The target is Stage 0 sporulation protein A homolog from Halarsenatibacter silvermanii.

Target sequence: MLVIDDNSSARKISEEYLQAFGFRTELAVDGETVLEKMKEAETSYDLLLMDWKLPGINGLEAAQKIREEYAVQTRSEIILVSAFDREEIMTEPGSRYISDFLIKPFSPSSLFDTIMDVFGYSGRDIVQE

Starting antibody Fv, numbered sequentially along each chain: VH: EVQLVESGGGLVQPGGSLRLSCAASGFTSGYKVVHWVRQAPGKGLEWVGLIFLKLTISIYDPKFQDRATISADNSKNTAYLQMNSLRAEDTAVYYCARSGKRGVEYWGQGTLVTVSS VL: DIQMTQSPSSLSASVGDRVTITCRASRDLSNRVNWYQQKPGKAPKVLIYYASNLGEGVPSRFSGSGSGTDYTLTISSLQPEDFATYYCLQNVIPPLTFGQGTKVEIK

Predicted starting complex, target first:
Amino acid sequence: MLVIDDNSSARKISEEYLQAFGFRTELAVDGETVLEKMKEAETSYDLLLMDWKLPGINGLEAAQKIREEYAVQTRSEIILVSAFDREEIMTEPGSRYISDFLIKPFSPSSLFDTIMDVFGYSGRDIVQE
Amino acid sequence: EVQLVESGGGLVQPGGSLRLSCAASGFTSGYKVVHWVRQAPGKGLEWVGLIFLKLTISIYDPKFQDRATISADNSKNTAYLQMNSLRAEDTAVYYCARSGKRGVEYWGQGTLVTVSS
Amino acid sequence: DIQMTQSPSSLSASVGDRVTITCRASRDLSNRVNWYQQKPGKAPKVLIYYASNLGEGVPSRFSGSGSGTDYTLTISSLQPEDFATYYCLQNVIPPLTFGQGTKVEIK
Repeated sequence: MLVIDDNSSARKISEEYLQAFGFRTELAVDGETVLEKMKEAETSYDLLLMDWKLPGINGLEAAQKIREEYAVQTRSEIILVSAFDREEIMTEPGSRYISDFLIKPFSPSSLFDTIMDVFGYSGRDIVQE
Repeated sequence: EVQLVESGGGLVQPGGSLRLSCAASGFTSGYKVVHWVRQAPGKGLEWVGLIFLKLTISIYDPKFQDRATISADNSKNTAYLQMNSLRAEDTAVYYCARSGKRGVEYWGQGTLVTVSS
Repeated sequence: DIQMTQSPSSLSASVGDRVTITCRASRDLSNRVNWYQQKPGKAPKVLIYYASNLGEGVPSRFSGSGSGTDYTLTISSLQPEDFATYYCLQNVIPPLTFGQGTKVEIK
């Protein structure tokens, strides 16, 4: 799991939640560092928990580059984290590259629900074969 | 039809290990979660952990985390529970269960593990 | 960990009785509660999910209610086949935790 947030407190809280769930975590402070980690990774990250508002390229721009430019990482699921509501995010061109959204501040339970919806089956839609 | 079948139970000595299998059939493709739940004789249900099959990542109840491993072989549609350093209190029926539309929904029949000196 | 306390631990009731089982949590569950029925020698079966939704093929005499920390399973008219142990489960955060169970005996 990779947590991308420029706020050190938010980044630490997200790391603590994911680690408490049993996930291995790595951290990045901006969109450019995310892309460097994608290039250097020996294996793909399973999940990116990525803030929308980042210094340099924003979270949606980073998501677009990941989907279009990094074939190994195209299987990564991207959860966009934002203080802004879903409607505002959905007007952005990059929103189509996002697996799901999470509004801050979020609880451990809302994070776990979002992960279960992206990777598990909990009474939500599944891809039909 | 959805089916889960546990196997690998039996008699084990204290300090030994168990390796249980959970073979699944009748599931559609997609993202899936398998749980391991146990029940000591005459006692309640106790969650051991889960695995996200696509990620091959496991989450455990902390009391099992240092001696339990949940894994999967997606090519065989099978999940596994390995537990080491077994004690008498680990005697239980072990269930695997799979998430569905209604949460932890599909359950196997269970396999009994008896830990006895 | 979220603690789940069921009451009563056991009960005995007649066919046709209304039965109520409660589950109290150590924190708000936001309706992320399932109820299971387990008959002797069998695996659990989901009765209620997300606090109030009926599971597949579950008779309408079963219902779930509650909010916050207090949740209830109700059997409106107990039938002989309802002899079982009932469990609540929180699916809010790991570790997932069950209540200790309620054994229902029918005369």

All structures and outcomes here are computed predictions of the interface, untested by experiment.

## Round 1

Problem: How does the starting design, our first template, respond to VH T28D/Y31K in CDR-H1 with VL V92I in CDR-L3?

Solution: It ranks about the same, so the template stays. VH Tyr31 hydrogen-bonds to target Glu77 and rests against target Phe119 (from here on, residues without VH or VL are the target's). VH Lys31 instead bonds to the Asp117 backbone and lies along Val118, Phe119 and Gly120, perhaps an even trade. VH Asp28 loses a faint contact with Ile126, and VL Ile92 meets Ser109 as valine does.

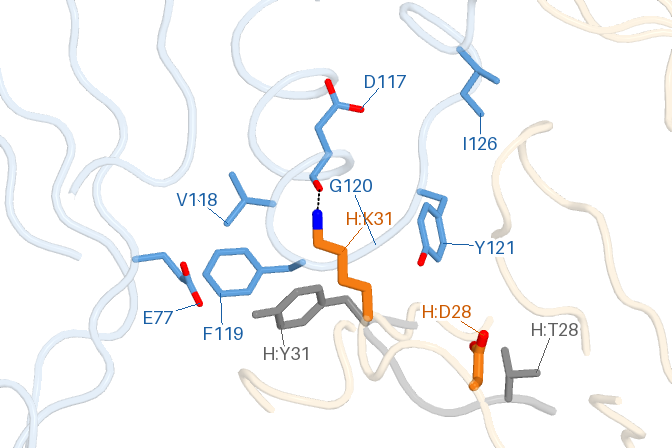
VH Y31K/T28D near Glu77, Asp117, Phe119 and Ile126, with old side chains gray, new ones orange and target residues blue. Dashes in these pictures mark polar contacts in a single prediction; only those that persist from model to model count as bonds in the text.

## Round 2

Problem: What does VH I57H in CDR-H2 do?

Solution: It is predicted to bind far better and becomes the template. VH Ile57 only leans on Phe23. Histidine keeps that contact, adds Gly22 and hydrogen-bonds to the Phe21 backbone. A flat ring with polar nitrogens probably suits this spot, where an aromatic side chain sits beside an available backbone group.

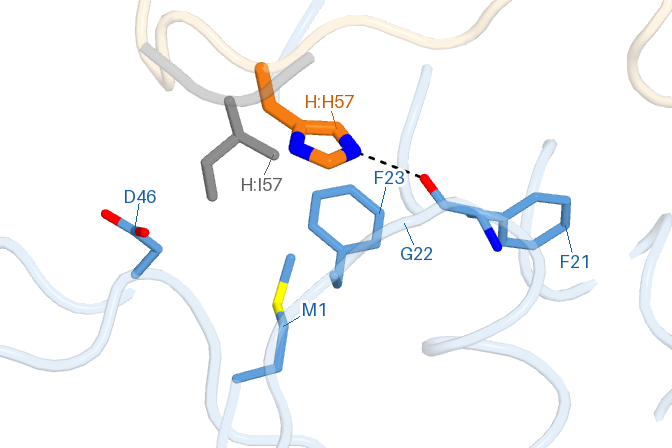
VH I57H beside Phe21, Gly22 and Phe23.

## Round 3

Problem: What follows from VH K32V/H57L, in CDR-H1 and CDR-H2?

Solution: The variant ranks worse and is dropped. VH Leu57 touches Phe23 but cannot supply histidine's hydrogen bond, and VH Val32 loses the backbone bond that lysine makes with Gly120. The pose shifts, and the salt bridge from VH Lys54 to Glu77 disappears. Any of these losses may contribute.

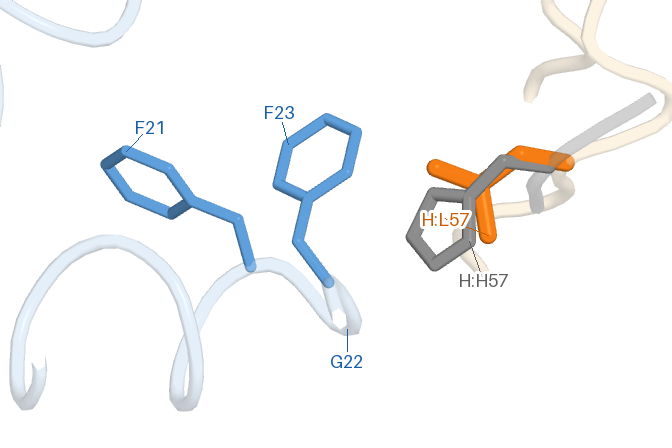
VH H57L beside Phe21, Gly22 and Phe23.

## Round 4

Problem: How does VH S29L/S58L, in CDR-H1 and CDR-H2, fare with VL R32N in CDR-L1?

Solution: The combination is far inferior by the score, and the template stands. No reliable pose emerges, so the new contacts are unknown. The two serines only graze the target, whereas VL Arg32 forms a salt bridge with Asp113. Short, neutral asparagine cannot replace that pairing, a plausible but unisolated cause.

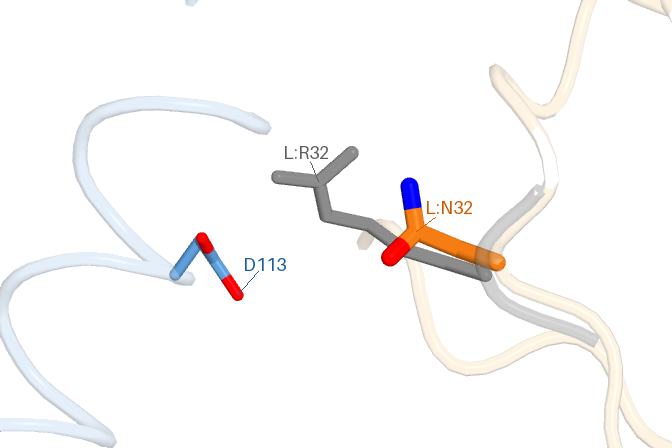
VL R32N near Asp113, with the variant laid onto the template's pose.

## Round 5

Problem: What comes of VH L55I/S99W, in CDR-H2 and CDR-H3, with VL I93L in CDR-L3?

Solution: This set is computed to be favorable, and all three mutations enter the template. VL Leu93 keeps Pro108 and Ser109 and also reaches Phe21, extending a nonpolar patch. VH Ile55 retains leucine's partners, Phe23, Asp46 and Phe119, while VH Trp99, like the serine, scarcely meets the target. VH Lys101 also gains a salt bridge with Asp117. The credit cannot be divided.

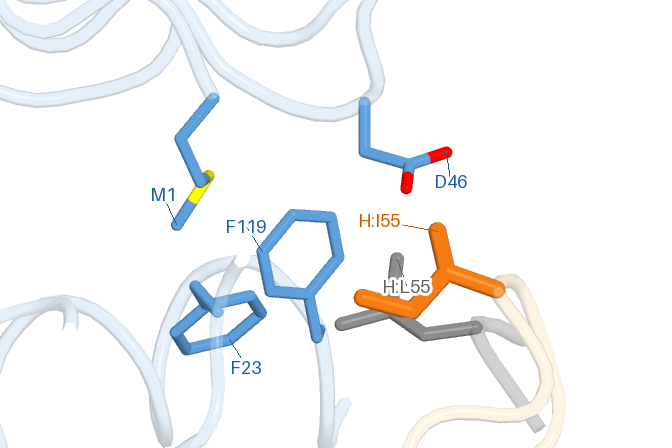
VH L55I among Phe23, Asp46 and Phe119.

## Round 6

Problem: Does VH G30E in CDR-H1 with VL N91V/L96H in CDR-L3 alter the prediction?

Solution: The rank is essentially unchanged, as is the template. All three original residues only skim the target. VH Glu30 and VL Val91 find no lasting partner, and VL His96 settles against Phe112 without evident net benefit.

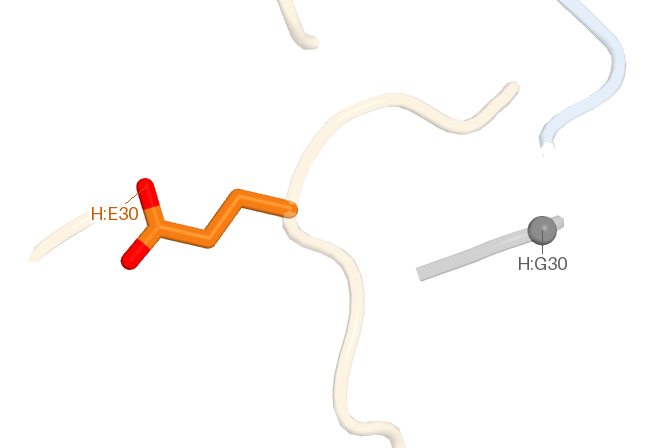
VH G30E, with the old binder laid onto the new pose and no target residue close enough to draw.

## Round 7

Problem: What happens with VH F52Y/W99S, in CDR-H2 and CDR-H3?

Solution: The pair is predicted to bind far worse and is discarded. Its pose is too uncertain to read. In the template, VH Phe52 nestles against Ile115, Met116 and Phe119, where a tyrosine hydroxyl might be crowded or lack a partner. VH Ser99 is the weaker suspect, since earlier templates dock with it.

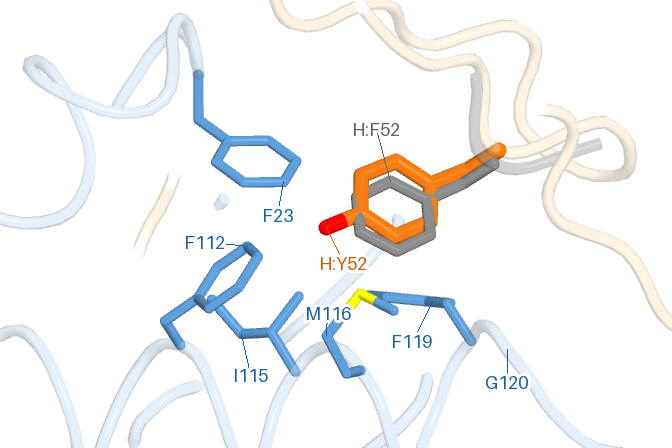
VH F52Y near Ile115, Met116 and Phe119, with the variant laid onto the template's pose.

## Round 8

Problem: How does CDR-L3 take VL V92Y/P94N?

Solution: The design ranks far worse, so neither mutation is kept. It has no dependable pose. VL Pro94 normally sits against Phe21 and Phe112, and asparagine would give up both its nonpolar ring and its rigidity. Tyrosine also adds bulk where VL Val92 merely brushes Ser109 and Phe112. Either could be responsible.

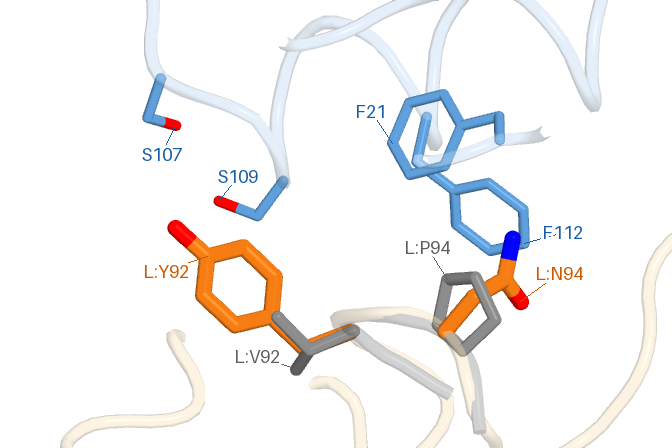
VL P94N/V92Y near Phe21, Ser109 and Phe112, with the variant laid onto the template's pose.

## Round 9

Problem: What is the effect of VH I59T/G100F, in CDR-H2 and CDR-H3, with VL L93V in CDR-L3?

Solution: It is computed to be strongly unfavorable, and the template remains. The shorter VL Val93 loses Ser109. VH Thr59 swaps nonpolar contact with Phe21 for a bond to its backbone, while the VH His57 bond moves to Gly22. VH Phe100 adds contact with Tyr121 and Asp125, but VH Lys32 loses its bond to Gly120. These rearrangements do not clearly explain so large a drop.

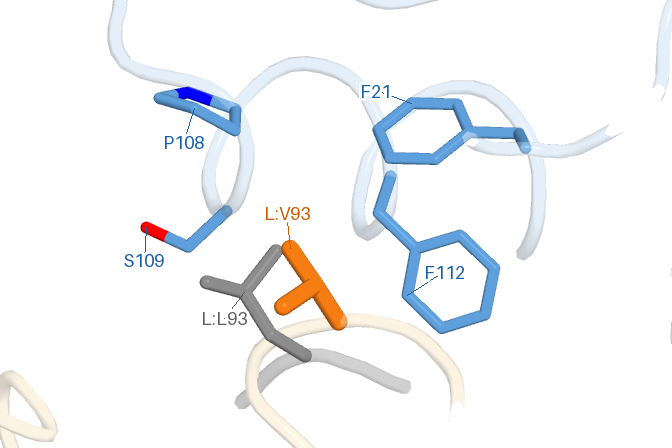
VL L93V beside Phe21, Pro108 and Ser109.

## Round 10

Problem: Where does VH I55V/H57M/K101F, spanning CDR-H2 and CDR-H3, leave the design?

Solution: It is inferior by the score and is set aside. In a shifted pose, VH Val55 keeps only Phe119. VH Met57 spreads over Met1, Phe23, Asp46 and Phe119 but lacks the bond to Phe21. VH Phe101 retains Tyr121 and forfeits the Asp117 salt bridge. Added nonpolar contact apparently fails to repay these losses.

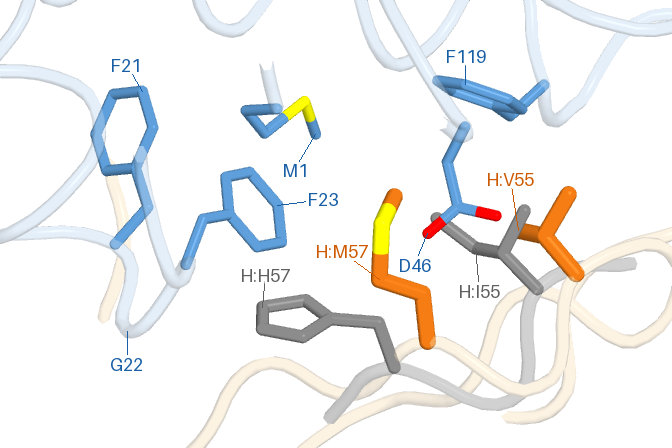
VH H57M/I55V among Phe21, Phe23, Asp46 and Phe119.

## Round 11

Problem: What does VH G30D in CDR-H1 do alone?

Solution: It ranks level with the template, which is retained. Aspartate reaches Ser122 and Arg124, where glycine only grazes the loop, but forms no salt bridge. VH Val33 meanwhile loses Met116, possibly offsetting any gain.

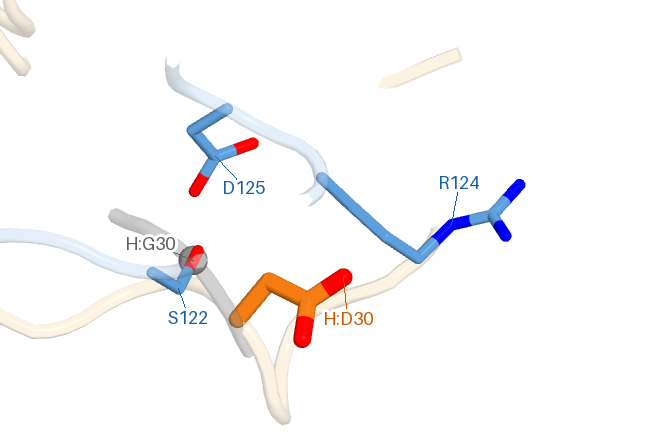
VH G30D near Ser122 and Arg124.

## Round 12

Problem: How does VH G30S/Y31R in CDR-H1 fare with VL P94L in CDR-L3?

Solution: Predicted binding is far worse, and the template is kept. The variant cannot be placed reliably. VH Gly30 and VH Tyr31 hardly touch the target and have tolerated other changes, so suspicion falls on removing VL Pro94 from Phe21 and Phe112. Leucine is nonpolar too, hinting that proline's shape matters.

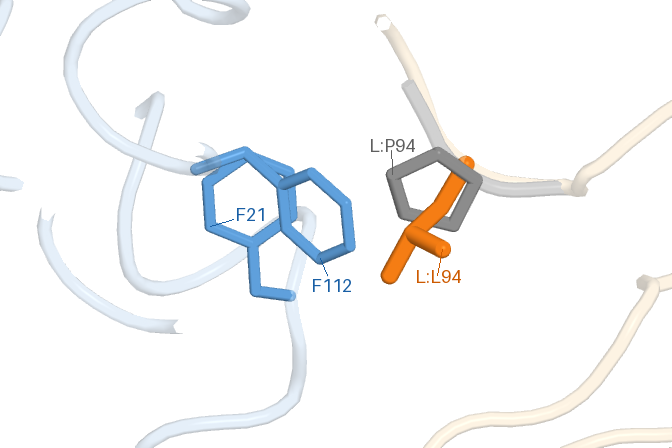
VL P94L near Phe21 and Phe112, with the variant laid onto the template's pose.

## Round 13

Problem: What about VH Y31E in CDR-H1?

Solution: The mutation is computed to be neutral and is not carried forward. In this template tyrosine just brushes Gly120, and glutamate just brushes Ser122, so this side chain seems to contribute little.

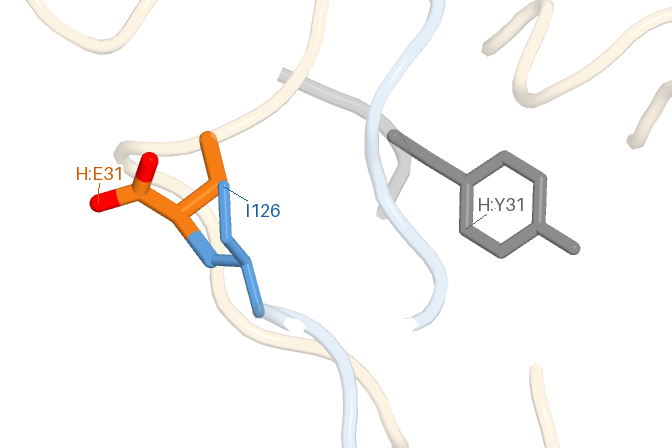
VH Y31E near Ile126, with the old binder laid onto the new pose.

## Round 14

Problem: What results from VH V33I in CDR-H1 with VL V92A in CDR-L3?

Solution: The pair is superior by the score and becomes the template. One carbon larger than valine, VH Ile33 keeps Met116 and Gly120 and adds Phe119. VL Ala92 turns a glancing contact into a hydrogen bond from its backbone to Ser109, perhaps by allowing a closer approach. VH Leu50 also gains Met116, while the salt bridge from VH Lys101 to Asp117 is lost. Neither mutation is tested alone.

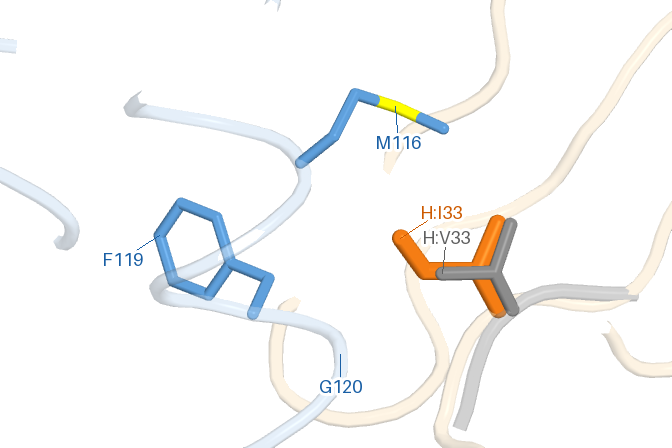
VH V33I against Met116, Phe119 and Gly120.

## Round 15

Problem: What does VH I33W in CDR-H1 bring with VL R32S in CDR-L1?

Solution: The variant is predicted to bind far worse, leaving the template in place. Serine loses arginine's salt bridge with Asp113 and hydrogen bond to Ser110, echoing round 4. VH Trp33 keeps isoleucine's partners and adds Tyr121, but its bulk may disturb neighbors: VH Leu50 loses Met116, and VH Tyr31 loses a backbone bond to Gly120.

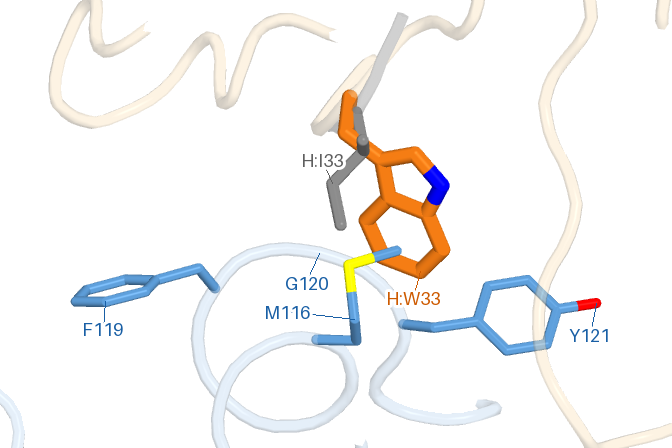
VH I33W against Met116, Phe119, Gly120 and Tyr121.

## Round 16

Problem: How does VH G30E in CDR-H1 combine with VL N91D/L93Q in CDR-L3?

Solution: Together they rank worse and are not adopted. VH Glu30 and VL Asp91 have little or no contact, like their predecessors. Polar VL Gln93 only skims Phe21, Pro108 and Ser109, where leucine fits snugly, making it the likeliest cause. The pose shifts, VH Phe52 loses Ile115, and the VH His57 bond moves from Phe21 to Gly22.

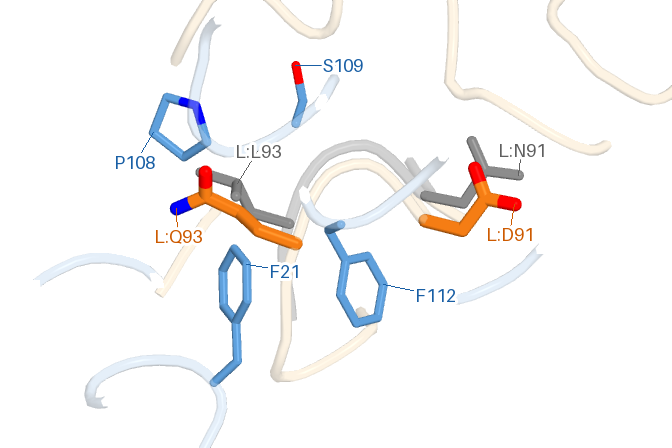
VL L93Q/N91D near Phe21, Pro108, Ser109 and Phe112.

## What the predictions favor

The best design is the round 14 template, carrying VH V33I/L55I/I57H/S99W and VL V92A/I93L. It ranks far better than the start, with a confidently predicted interface.

Final sequence: VH: EVQLVESGGGLVQPGGSLRLSCAASGFTSGYKIVHWVRQAPGKGLEWVGLIFLKITHSIYDPKFQDRATISADNSKNTAYLQMNSLRAEDTAVYYCARWGKRGVEYWGQGTLVTVSS VL: DIQMTQSPSSLSASVGDRVTITCRASRDLSNRVNWYQQKPGKAPKVLIYYASNLGEGVPSRFSGSGSGTDYTLTISSLQPEDFATYYCLQNALPPLTFGQGTKVEIK

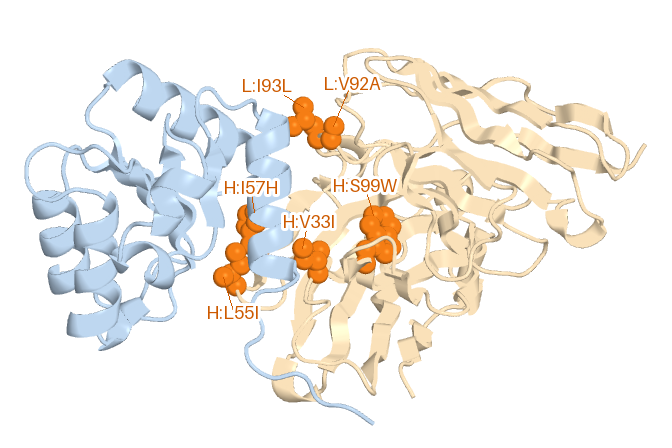
The final complex, with the target pale blue, the binder pale orange and side chains changed from the start as orange spheres.

The predictions favor nonpolar cover for the target's hydrophobic face. VH Phe52 and the medium-sized VH Ile33 and Ile55 share the patch formed by Phe23, Ile115, Met116 and Phe119. VH Ile59, VL Leu93 and VL Pro94 surround Phe21, with the VL pair extending to Pro108 and Phe112.

Around this core they favor well-placed polar partners: VH His57 for the Phe21 backbone, VL Arg32 for Asp113, VH Lys54 for Glu77, and the backbone of a small VL Ala92 for Ser109. Histidine at VH 57 is the only gain traced to a single mutation, while changes at VH 30 and 31 alone make little difference.

Though the evidence comes mostly from combined mutations, the predictions argue against replacing VL Pro94 or VL Arg32, putting a nonpolar residue at VH 57, adding a hydroxyl at VH 52 or a large ring at VH 33, and making VL 93 shorter or polar.